The target is a bacterial protein containing a class 1 helix-hairpin-helix DNA-binding motif, and the sequence used may be a single domain of it. The binding site spanned short helices and neighbouring loops, including stretches near both ends of the chain. The binder was an antibody Fv.

Target sequence: MEKTESPQSLLDLNTASKEELMSINGIGPVLSARIIAGRPYRTVDDLLKVKGIGPKRLREFSPYVVVGKE

Starting design: VH: EVQLVESGGGLVQPGGSLRLSCAASGFTSDNSVMTWVRQAPGKGLEWIGYILVKLDLTYYASWAKSRSTISRDTSKNTVYLQMGSLRAEDMAVYYCARQGPLPSEKEDAWGQGTTVTVSS VL: AIRMTQSPSSFSASTGDRVTITCQASESIVFFLSWYQQKPGKAPKLLIYYADELYSGVPSRFSGSGSGTDFTLTISSLQPEDFATYYCAQDAPYTRKAGVFGGGTKVEIK

Co-folded model of the target and the binder:
Amino acid sequence: MEKTESPQSLLDLNTASKEELMSINGIGPVLSARIIAGRPYRTVDDLLKVKGIGPKRLREFSPYVVVGKE
Amino acid sequence: EVQLVESGGGLVQPGGSLRLSCAASGFTSDNSVMTWVRQAPGKGLEWIGYILVKLDLTYYASWAKSRSTISRDTSKNTVYLQMGSLRAEDMAVYYCARQGPLPSEKEDAWGQGTTVTVSS
Amino acid sequence: AIRMTQSPSSFSASTGDRVTITCQASESIVFFLSWYQQKPGKAPKLLIYYADELYSGVPSRFSGSGSGTDFTLTISSLQPEDFATYYCAQDAPYTRKAGVFGGGTKVEIK
């Protein structure tokens, strides 16, 4: 079942759980696993290294994510 | 109504310090990135730093890092800027600004600014 | 740190002119760039975010374009209320640890 609401707060790409990542519309089980496997991230645009994330998806996900302390 | 109100400006002496407040109303700052920006008379906008309020994580411009601290008091819905070792070039209007979690619903909110004057 | 070079620093224009302001980043910021308008004595106002997204309530004569390192703000037909200083800014919290503003472009009435 897909969530219909955006996350209540910004998610840290380096520490967010798989479930938290999946709360972002367009991030499913496969993509969330790839995001976790690609850690660590230095910047949000490092998401482009993840298979399945191009500029369009980066733009869609960026409002919901940050990179915290490395 | 979303509002940001800066306070704590005024006249300070060289070598002194400032502690500015940014009180938020009309929203809970936990979901926000709160940014401090300053503008010297007749000059451009200069970024100082920001705080990811939920995570309590701060980032600073390189020039500000050694003498600045941004902090929060979530019970007062307020963020702070402390800056020491003040000089003439620190004379400026200091703004706080807020970004929400969604660009299409991003509320561009800036305070009206608080003025810091550094005496000679 | 990333540098933002904004051009021109100032120019004069007439009502009705098409105005183009450019901003160049010293390294790619993908599309994480905002444009702000500031009038004397006032706080800045957001015009464009993510390089080309028009902020709510901003007139459609404003548009943004670009990605990577080169960005443009266009005012298709300058209005009297558009005489102001314009700043580009990297969206620091989302793409880089540090934010930065361009030096500003003052648009003056001819």

Numbering is sequential along each chain; binder residues are marked VH or VL, and unmarked ones belong to the target. Nothing was measured: the structures were predicted, and each mutation's effect was inferred from how the model rated the interface.

At the start, VH lay along the target's loops, around Gln8 to Leu10 and Pro63 to Gly68. VL covered the helical part, with VL Phe31 against Pro55, Leu58 and Arg59, and VL Asp52 and VL Glu53 forming salt bridges to Arg59. Each variant was compared with the parent sequence, the best design up to that point.

## Variant 1: VH 103

Changing VH proline 103 to glycine made the design rank far worse. The proline, in CDR-H3, had packed against Pro63; without it, the model could not place the antibody reliably. Glycine removes a nonpolar ring and frees the backbone, and this parent may have depended on either that surface or that stiffness.

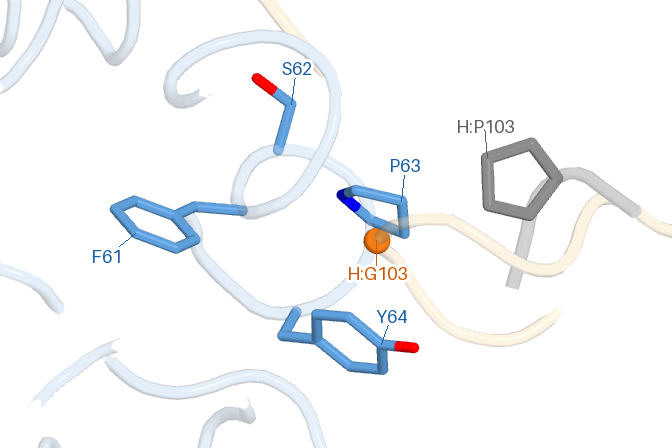
VH proline 103 to glycine, overlaid on the parent's pose near Pro63 and Tyr64, with the old side chain gray, the new one orange and target residues blue. Each close-up shows one of several predicted models, with close polar atoms joined by dashes; some don't hold up in repeat predictions, and the text doesn't count them.

## Variant 2: VH 59

With VH tyrosine 59 to valine, the design ranked about the same, and the parent was kept. The CDR-H2 tyrosine had hydrogen-bonded to the backbone of Val67, whereas the short, nonpolar valine made no lasting contact. That bond apparently contributed little here.

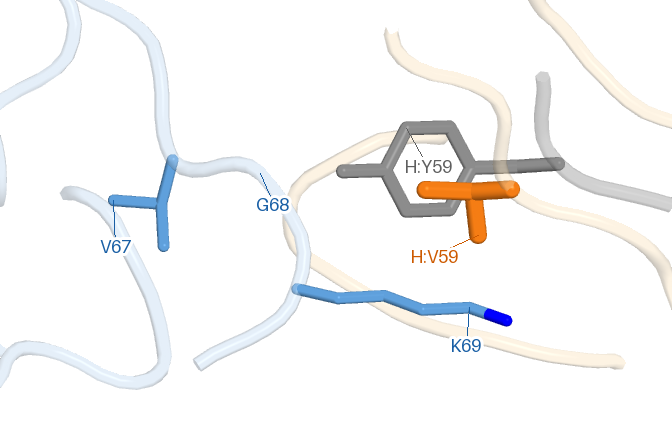
VH tyrosine 59 to valine, with Val67, Gly68 and Lys69.

## Variant 3: VH 55 and 103

VH leucine 55 to arginine, together with VH proline 103 to glycine, ranked far worse. The CDR-H2 leucine had only grazed Val66, the proline had rested on Pro63, and the variant had no dependable pose. Since the glycine alone had done the same, this said little about the arginine.

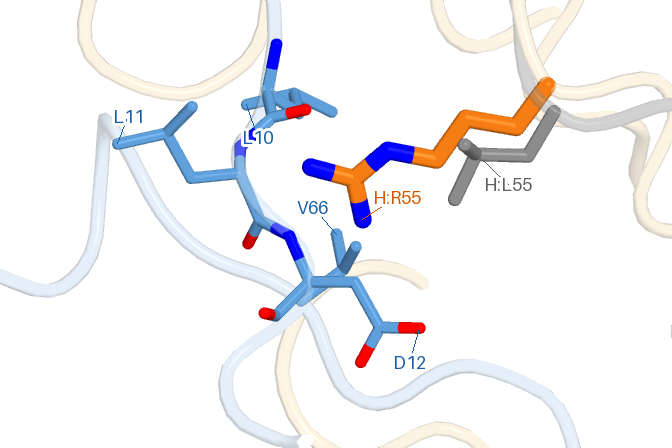
VH leucine 55 to arginine, overlaid on the parent's pose near Leu10, Asp12 and Val66.

## Variant 4: VL 93 and 94

VL proline 93 to isoleucine and VL tyrosine 94 to histidine, both in CDR-L3, ranked better and were carried forward. The isoleucine, like the proline, only brushed Val66. The histidine kept the tyrosine's backbone-to-backbone hydrogen bond with Val44, packed against Val44 and Ser62, and hydrogen-bonded to the Ser62 backbone. Its compact ring has nitrogens suited to such a bond, a plausible source of the gain, although neither mutation was tested alone.

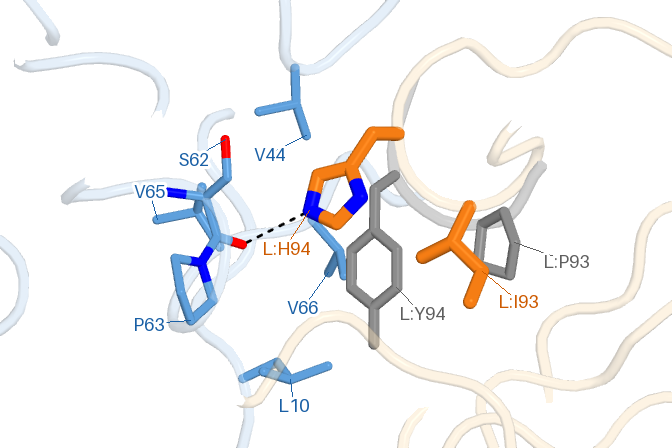
VL proline 93 to isoleucine and VL tyrosine 94 to histidine, with Val44, Ser62 and Val66.

## Variant 5: VL 94 and 95

The design ranked worse with VL histidine 94 to tyrosine and VL threonine 95 to serine. The tyrosine kept the Val44 backbone bond and still lay on Ser62, but lost the Val44 packing and the Ser62 hydrogen bond. The threonine had skimmed Thr43 and Asp45, the serine only Thr43. Backbone bonds gained by VH Tyr59 at Val67 and Gly68 did not compensate. This fitted a preference for histidine, though the serine may have contributed.

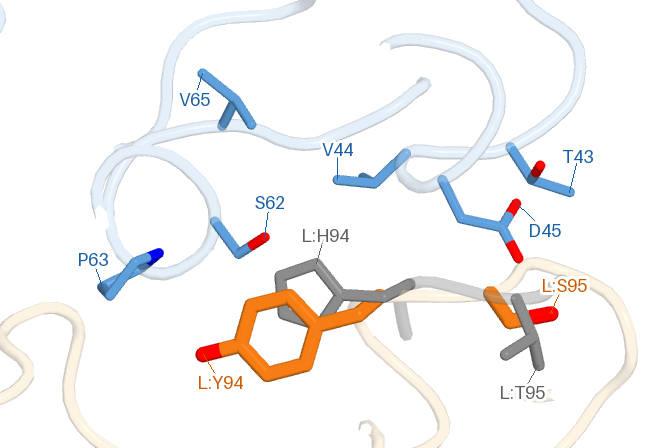
VL histidine 94 to tyrosine and VL threonine 95 to serine, with Thr43, Val44, Asp45 and Ser62.

## Variant 6: VH 31

VH asparagine 31 to serine left the ranking essentially unchanged and was not adopted. The CDR-H1 asparagine had hydrogen-bonded to the Gln8 backbone; the shorter serine lay only loosely against Gln8, Ser9 and Leu10. VH Pro101 gained packing on Leu10, so the lost bond was probably either minor or offset.

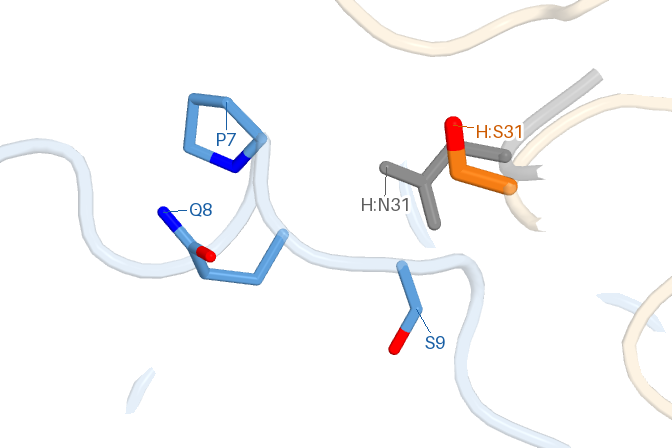
VH asparagine 31 to serine, with Pro7, Gln8 and Ser9.

## Variant 7: VL 96

Mutating VL arginine 96 to threonine gave a design that ranked better and became the parent sequence. The arginine had hydrogen-bonded to the backbone of Val67 and Gly68, while the threonine just reached Thr43. However, VL Lys97 now packed on Val67 and bonded to its backbone, and VL His94 added a backbone-to-backbone bond with Asp45. Removing the long side chain may have let CDR-L3 settle more favorably.

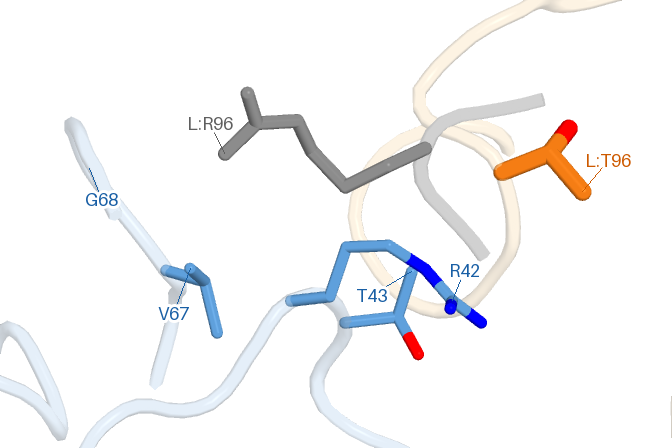
VL arginine 96 to threonine, with Arg42, Thr43, Val67 and Gly68.

## Variant 8: VH 102 and VL 32

Combining VH leucine 102 to glutamate with VL phenylalanine 32 to leucine ranked far worse. The CDR-H3 leucine had packed on Pro63, and the CDR-L1 phenylalanine on Asp45, Leu58 and Ser62. No reliable pose remained. Either placing a charge against a nonpolar ring or shrinking a well-packed aromatic could have been responsible.

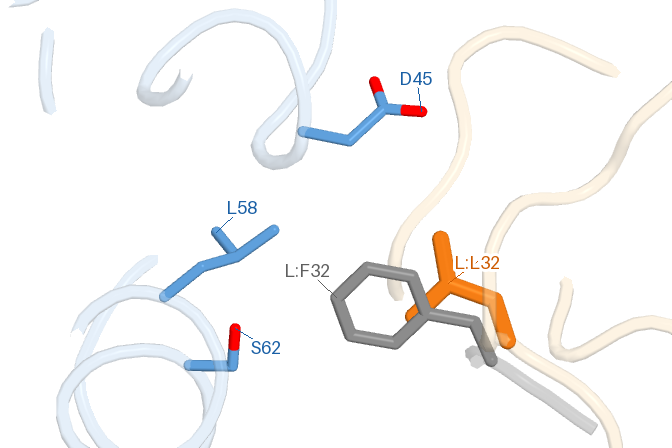
VL phenylalanine 32 to leucine, overlaid on the parent's pose with Asp45, Leu58 and Ser62.

## Variant 9: VH 55 and 102

A variant carrying VH leucine 55 to lysine and VH leucine 102 to isoleucine ranked far worse. The lysine gave up the leucine's light contact with Asp12 and Val66, and packing at VH 102 moved from Pro63 to Leu10. VH Asn31 lost its packing on Ser9, VH Leu57 its packing on Lys69, and VL His94 its Asp45 bond. Such scattered losses suggested a shifted interface, without showing which mutation caused it.

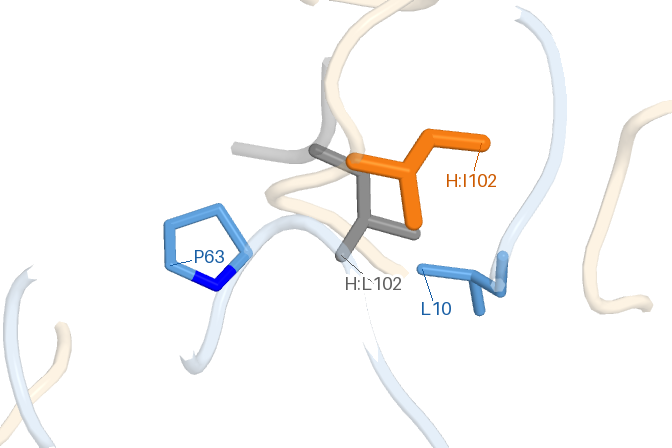
VH leucine 102 to isoleucine, with Leu10 and Pro63.

## Variant 10: VH 54

After VH lysine 54 to leucine, the design ranked worse. The CDR-H2 lysine had packed against Ser9 and hydrogen-bonded to it. Leucine, with no polar group on its side chain, made only glancing contact, and VL Lys97 also lost its Val67 bond. Ser9 seemed to favor a long, polar partner.

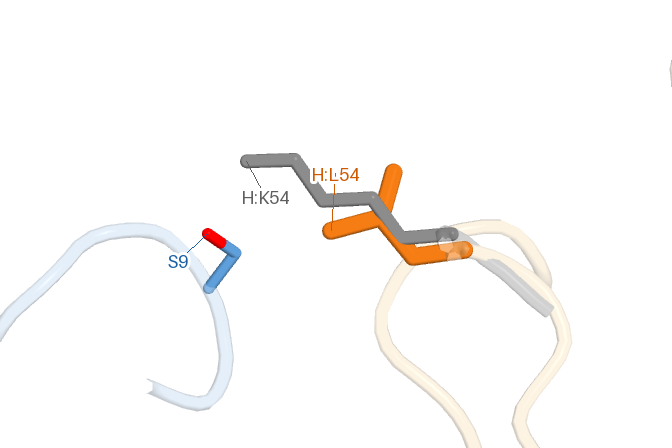
VH lysine 54 to leucine, with Ser9.

## Variant 11: VH 102

On its own, VH leucine 102 to isoleucine ranked level with the parent, which stayed in place. Packing on Pro63 loosened to a light touch, but a similarly sized hydrophobic residue was tolerated. The drop in variant 9 therefore probably came from VH Lys55, alone or in combination with the isoleucine.

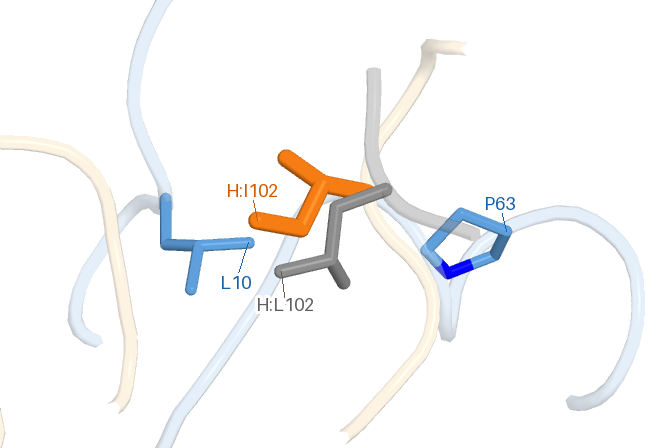
VH leucine 102 to isoleucine as a single mutation, with Leu10 and Pro63.

## Variant 12: VL 32

VL phenylalanine 32 to methionine ranked far worse. In place of the ring's packing on Asp45, Leu58 and Ser62, the model found no convincing arrangement of the complex. Methionine is hydrophobic but slender and flexible, so this spot probably needs a broad, rigid ring, which would also fit the leucine in variant 8.

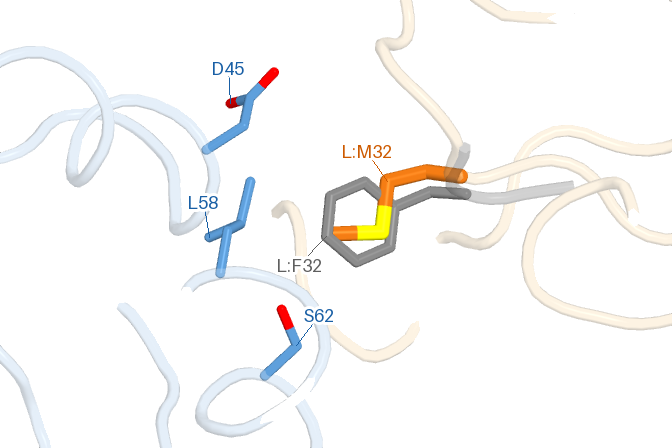
VL phenylalanine 32 to methionine, with Asp45, Leu58 and Ser62.

## Variant 13: VH 59 and VL 93

Together, VH tyrosine 59 to glutamine and VL isoleucine 93 to leucine ranked worse. The glutamine lost the tyrosine's faint contact with Val67 to Lys69, while the leucine packed on Val66, which the isoleucine had only brushed. VH Leu52 gained packing on Leu10, and VL Thr96 on Thr43. However, VL Val30 came off Asp45, VL His94 lost its Val44 backbone bond, and VL Lys97 its Val67 bond. These losses may have outweighed the gains, but neither mutation could be singled out.

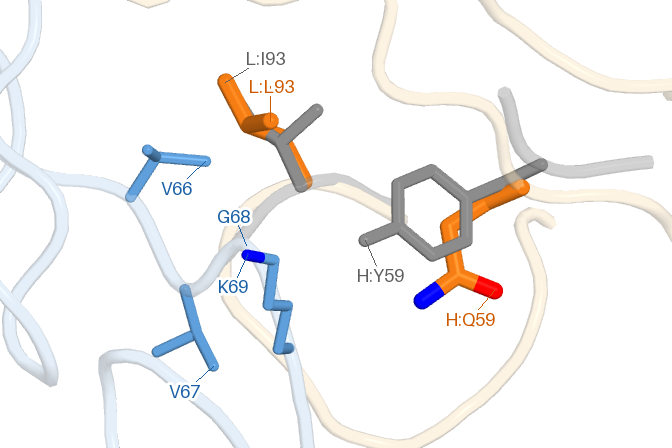
VL isoleucine 93 to leucine and VH tyrosine 59 to glutamine, with Val66 to Lys69.

## Variant 14: VH 103

In the current parent, VH proline 103 to glycine ranked better and was carried forward. The proline had been packing on Tyr64; the glycine formed a backbone-to-backbone hydrogen bond with Pro63, while VL Lys97 lost its Val67 bond. Unlike proline, glycine has a backbone NH to donate. This same mutation had ranked far worse in variant 1, and only VL 93, 94 and 96 had changed since. The remodelled CDR-L3 may have steadied the complex enough for a flexible CDR-H3 to become useful.

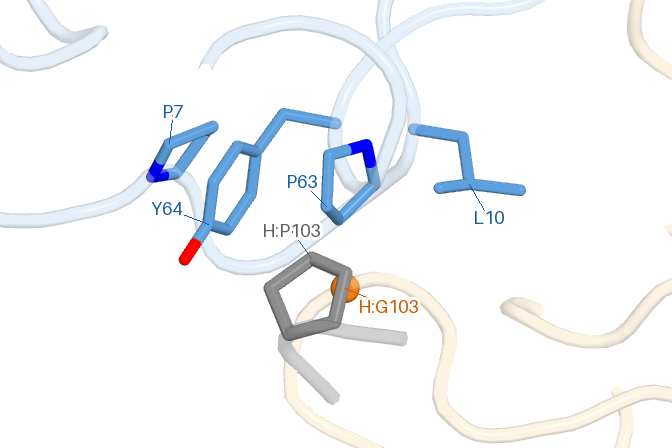
VH proline 103 to glycine, with Leu10, Pro63 and Tyr64.

## Variant 15: VH 55

The single mutation VH leucine 55 to arginine ranked far worse. The leucine had sat lightly against Asp12, Val66 and Gly68, whereas the arginine formed a salt bridge with Glu20, outside the site. The contacts do not explain so large a drop, but together with the earlier lysine, it suggested that long, positive side chains suit this position poorly.

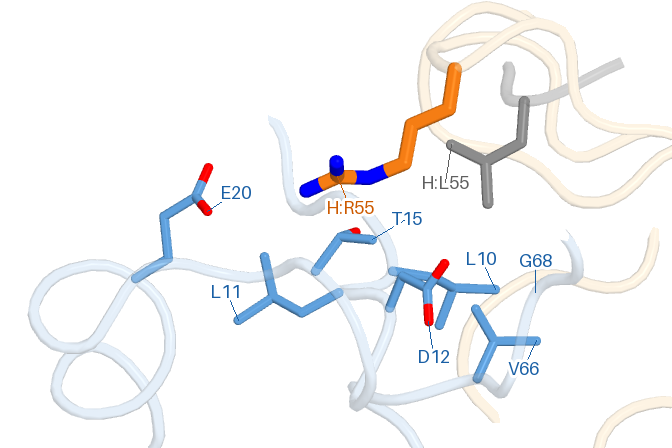
VH leucine 55 to arginine, with Asp12, Glu20, Val66 and Gly68.

## Variant 16: VH 55 and VL 94

Pairing VH leucine 55 to arginine with VL histidine 94 to tyrosine ranked far worse. Here the arginine only skimmed Leu10, Asp12 and Thr15. The tyrosine retained the histidine's packing and its bonds with Val44 and Asp45, but lacked the Ser62 hydrogen bond; VL Glu53 gained packing on Arg59. The arginine alone had caused a large drop, leaving the tyrosine's share unclear.

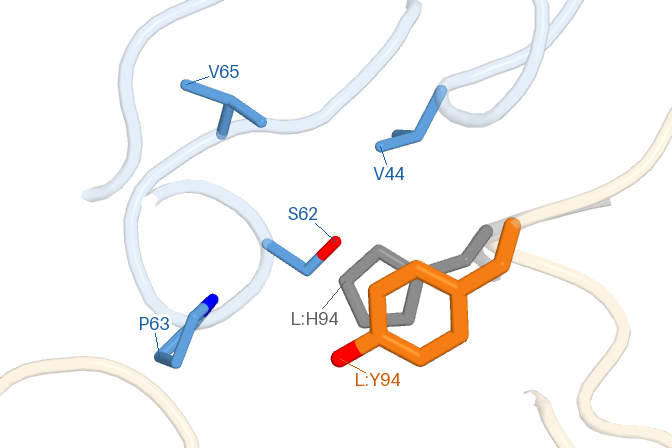
VL histidine 94 to tyrosine, with Val44, Ser62, Pro63 and Val65.

## Variant 17: VH 33 and 103

With VH valine 33 to aspartate and VH glycine 103 to lysine, the design ranked far worse. The CDR-H1 valine had lightly touched Leu10, and the aspartate held no stable contact. The lysine packed on Tyr64 and bonded to it through its own backbone, replacing the glycine's bond with Pro63. Both mutations introduced charge near largely nonpolar residues, and either may have been costly.

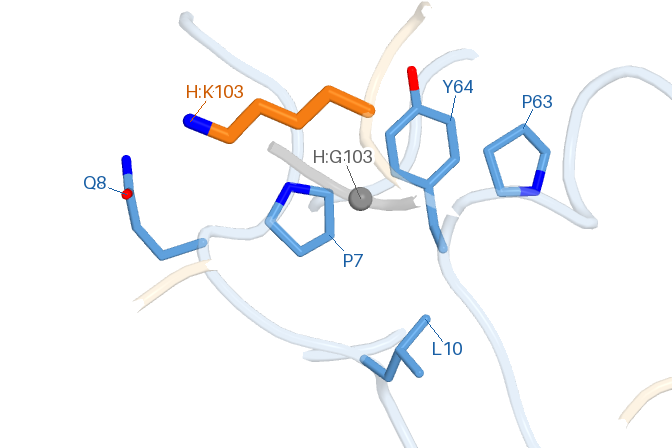
VH glycine 103 to lysine, with Leu10, Pro63 and Tyr64.

## What the target favors

The best design was variant 14, carrying VH Gly103, VL Ile93, VL His94 and VL Thr96. It ranked far better than the start, although its predicted interface was only moderately confident.

Final design: VH: EVQLVESGGGLVQPGGSLRLSCAASGFTSDNSVMTWVRQAPGKGLEWIGYILVKLDLTYYASWAKSRSTISRDTSKNTVYLQMGSLRAEDMAVYYCARQGPLGSEKEDAWGQGTTVTVSS VL: AIRMTQSPSSFSASTGDRVTITCQASESIVFFLSWYQQKPGKAPKLLIYYADELYSGVPSRFSGSGSGTDFTLTISSLQPEDFATYYCAQDAIHTTKAGVFGGGTKVEIK

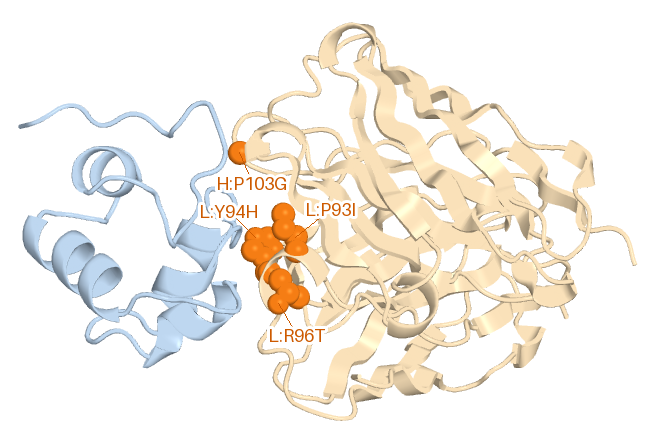
The final complex, with the target pale blue, the binder pale orange and the side chains that differ from the start as orange spheres.

On the helical side, the predictions favor phenylalanine at VL 32, against Asp45, Leu58 and Ser62. They appear to favor histidine at VL 94, bonding to the backbone of Val44, Asp45 and Ser62, and prefer threonine to arginine at VL 96, where it finally packed on Thr43 and bonded to the Arg42 backbone. VL Phe31, VL Tyr50 and the acidic VL Asp52 and VL Glu53 surrounded Arg59, but were never varied.

Along the loops, the predictions favor lysine at VH 54 for Ser9, and accept leucine or isoleucine at VH 102 beside Pro63. Glycine at VH 103 is favored for its backbone bond with Pro63, but that benefit appeared only after the CDR-L3 mutations. VH 31 tolerated serine, and VH 59 tolerated valine in the starting design.

The predictions argue against arginine, and probably lysine, at VH 55, nonaromatic replacements at VL 32, and leucine at VH 54. New charges at VH 33, 102 and 103 are also suspect, though each was tried only alongside another mutation.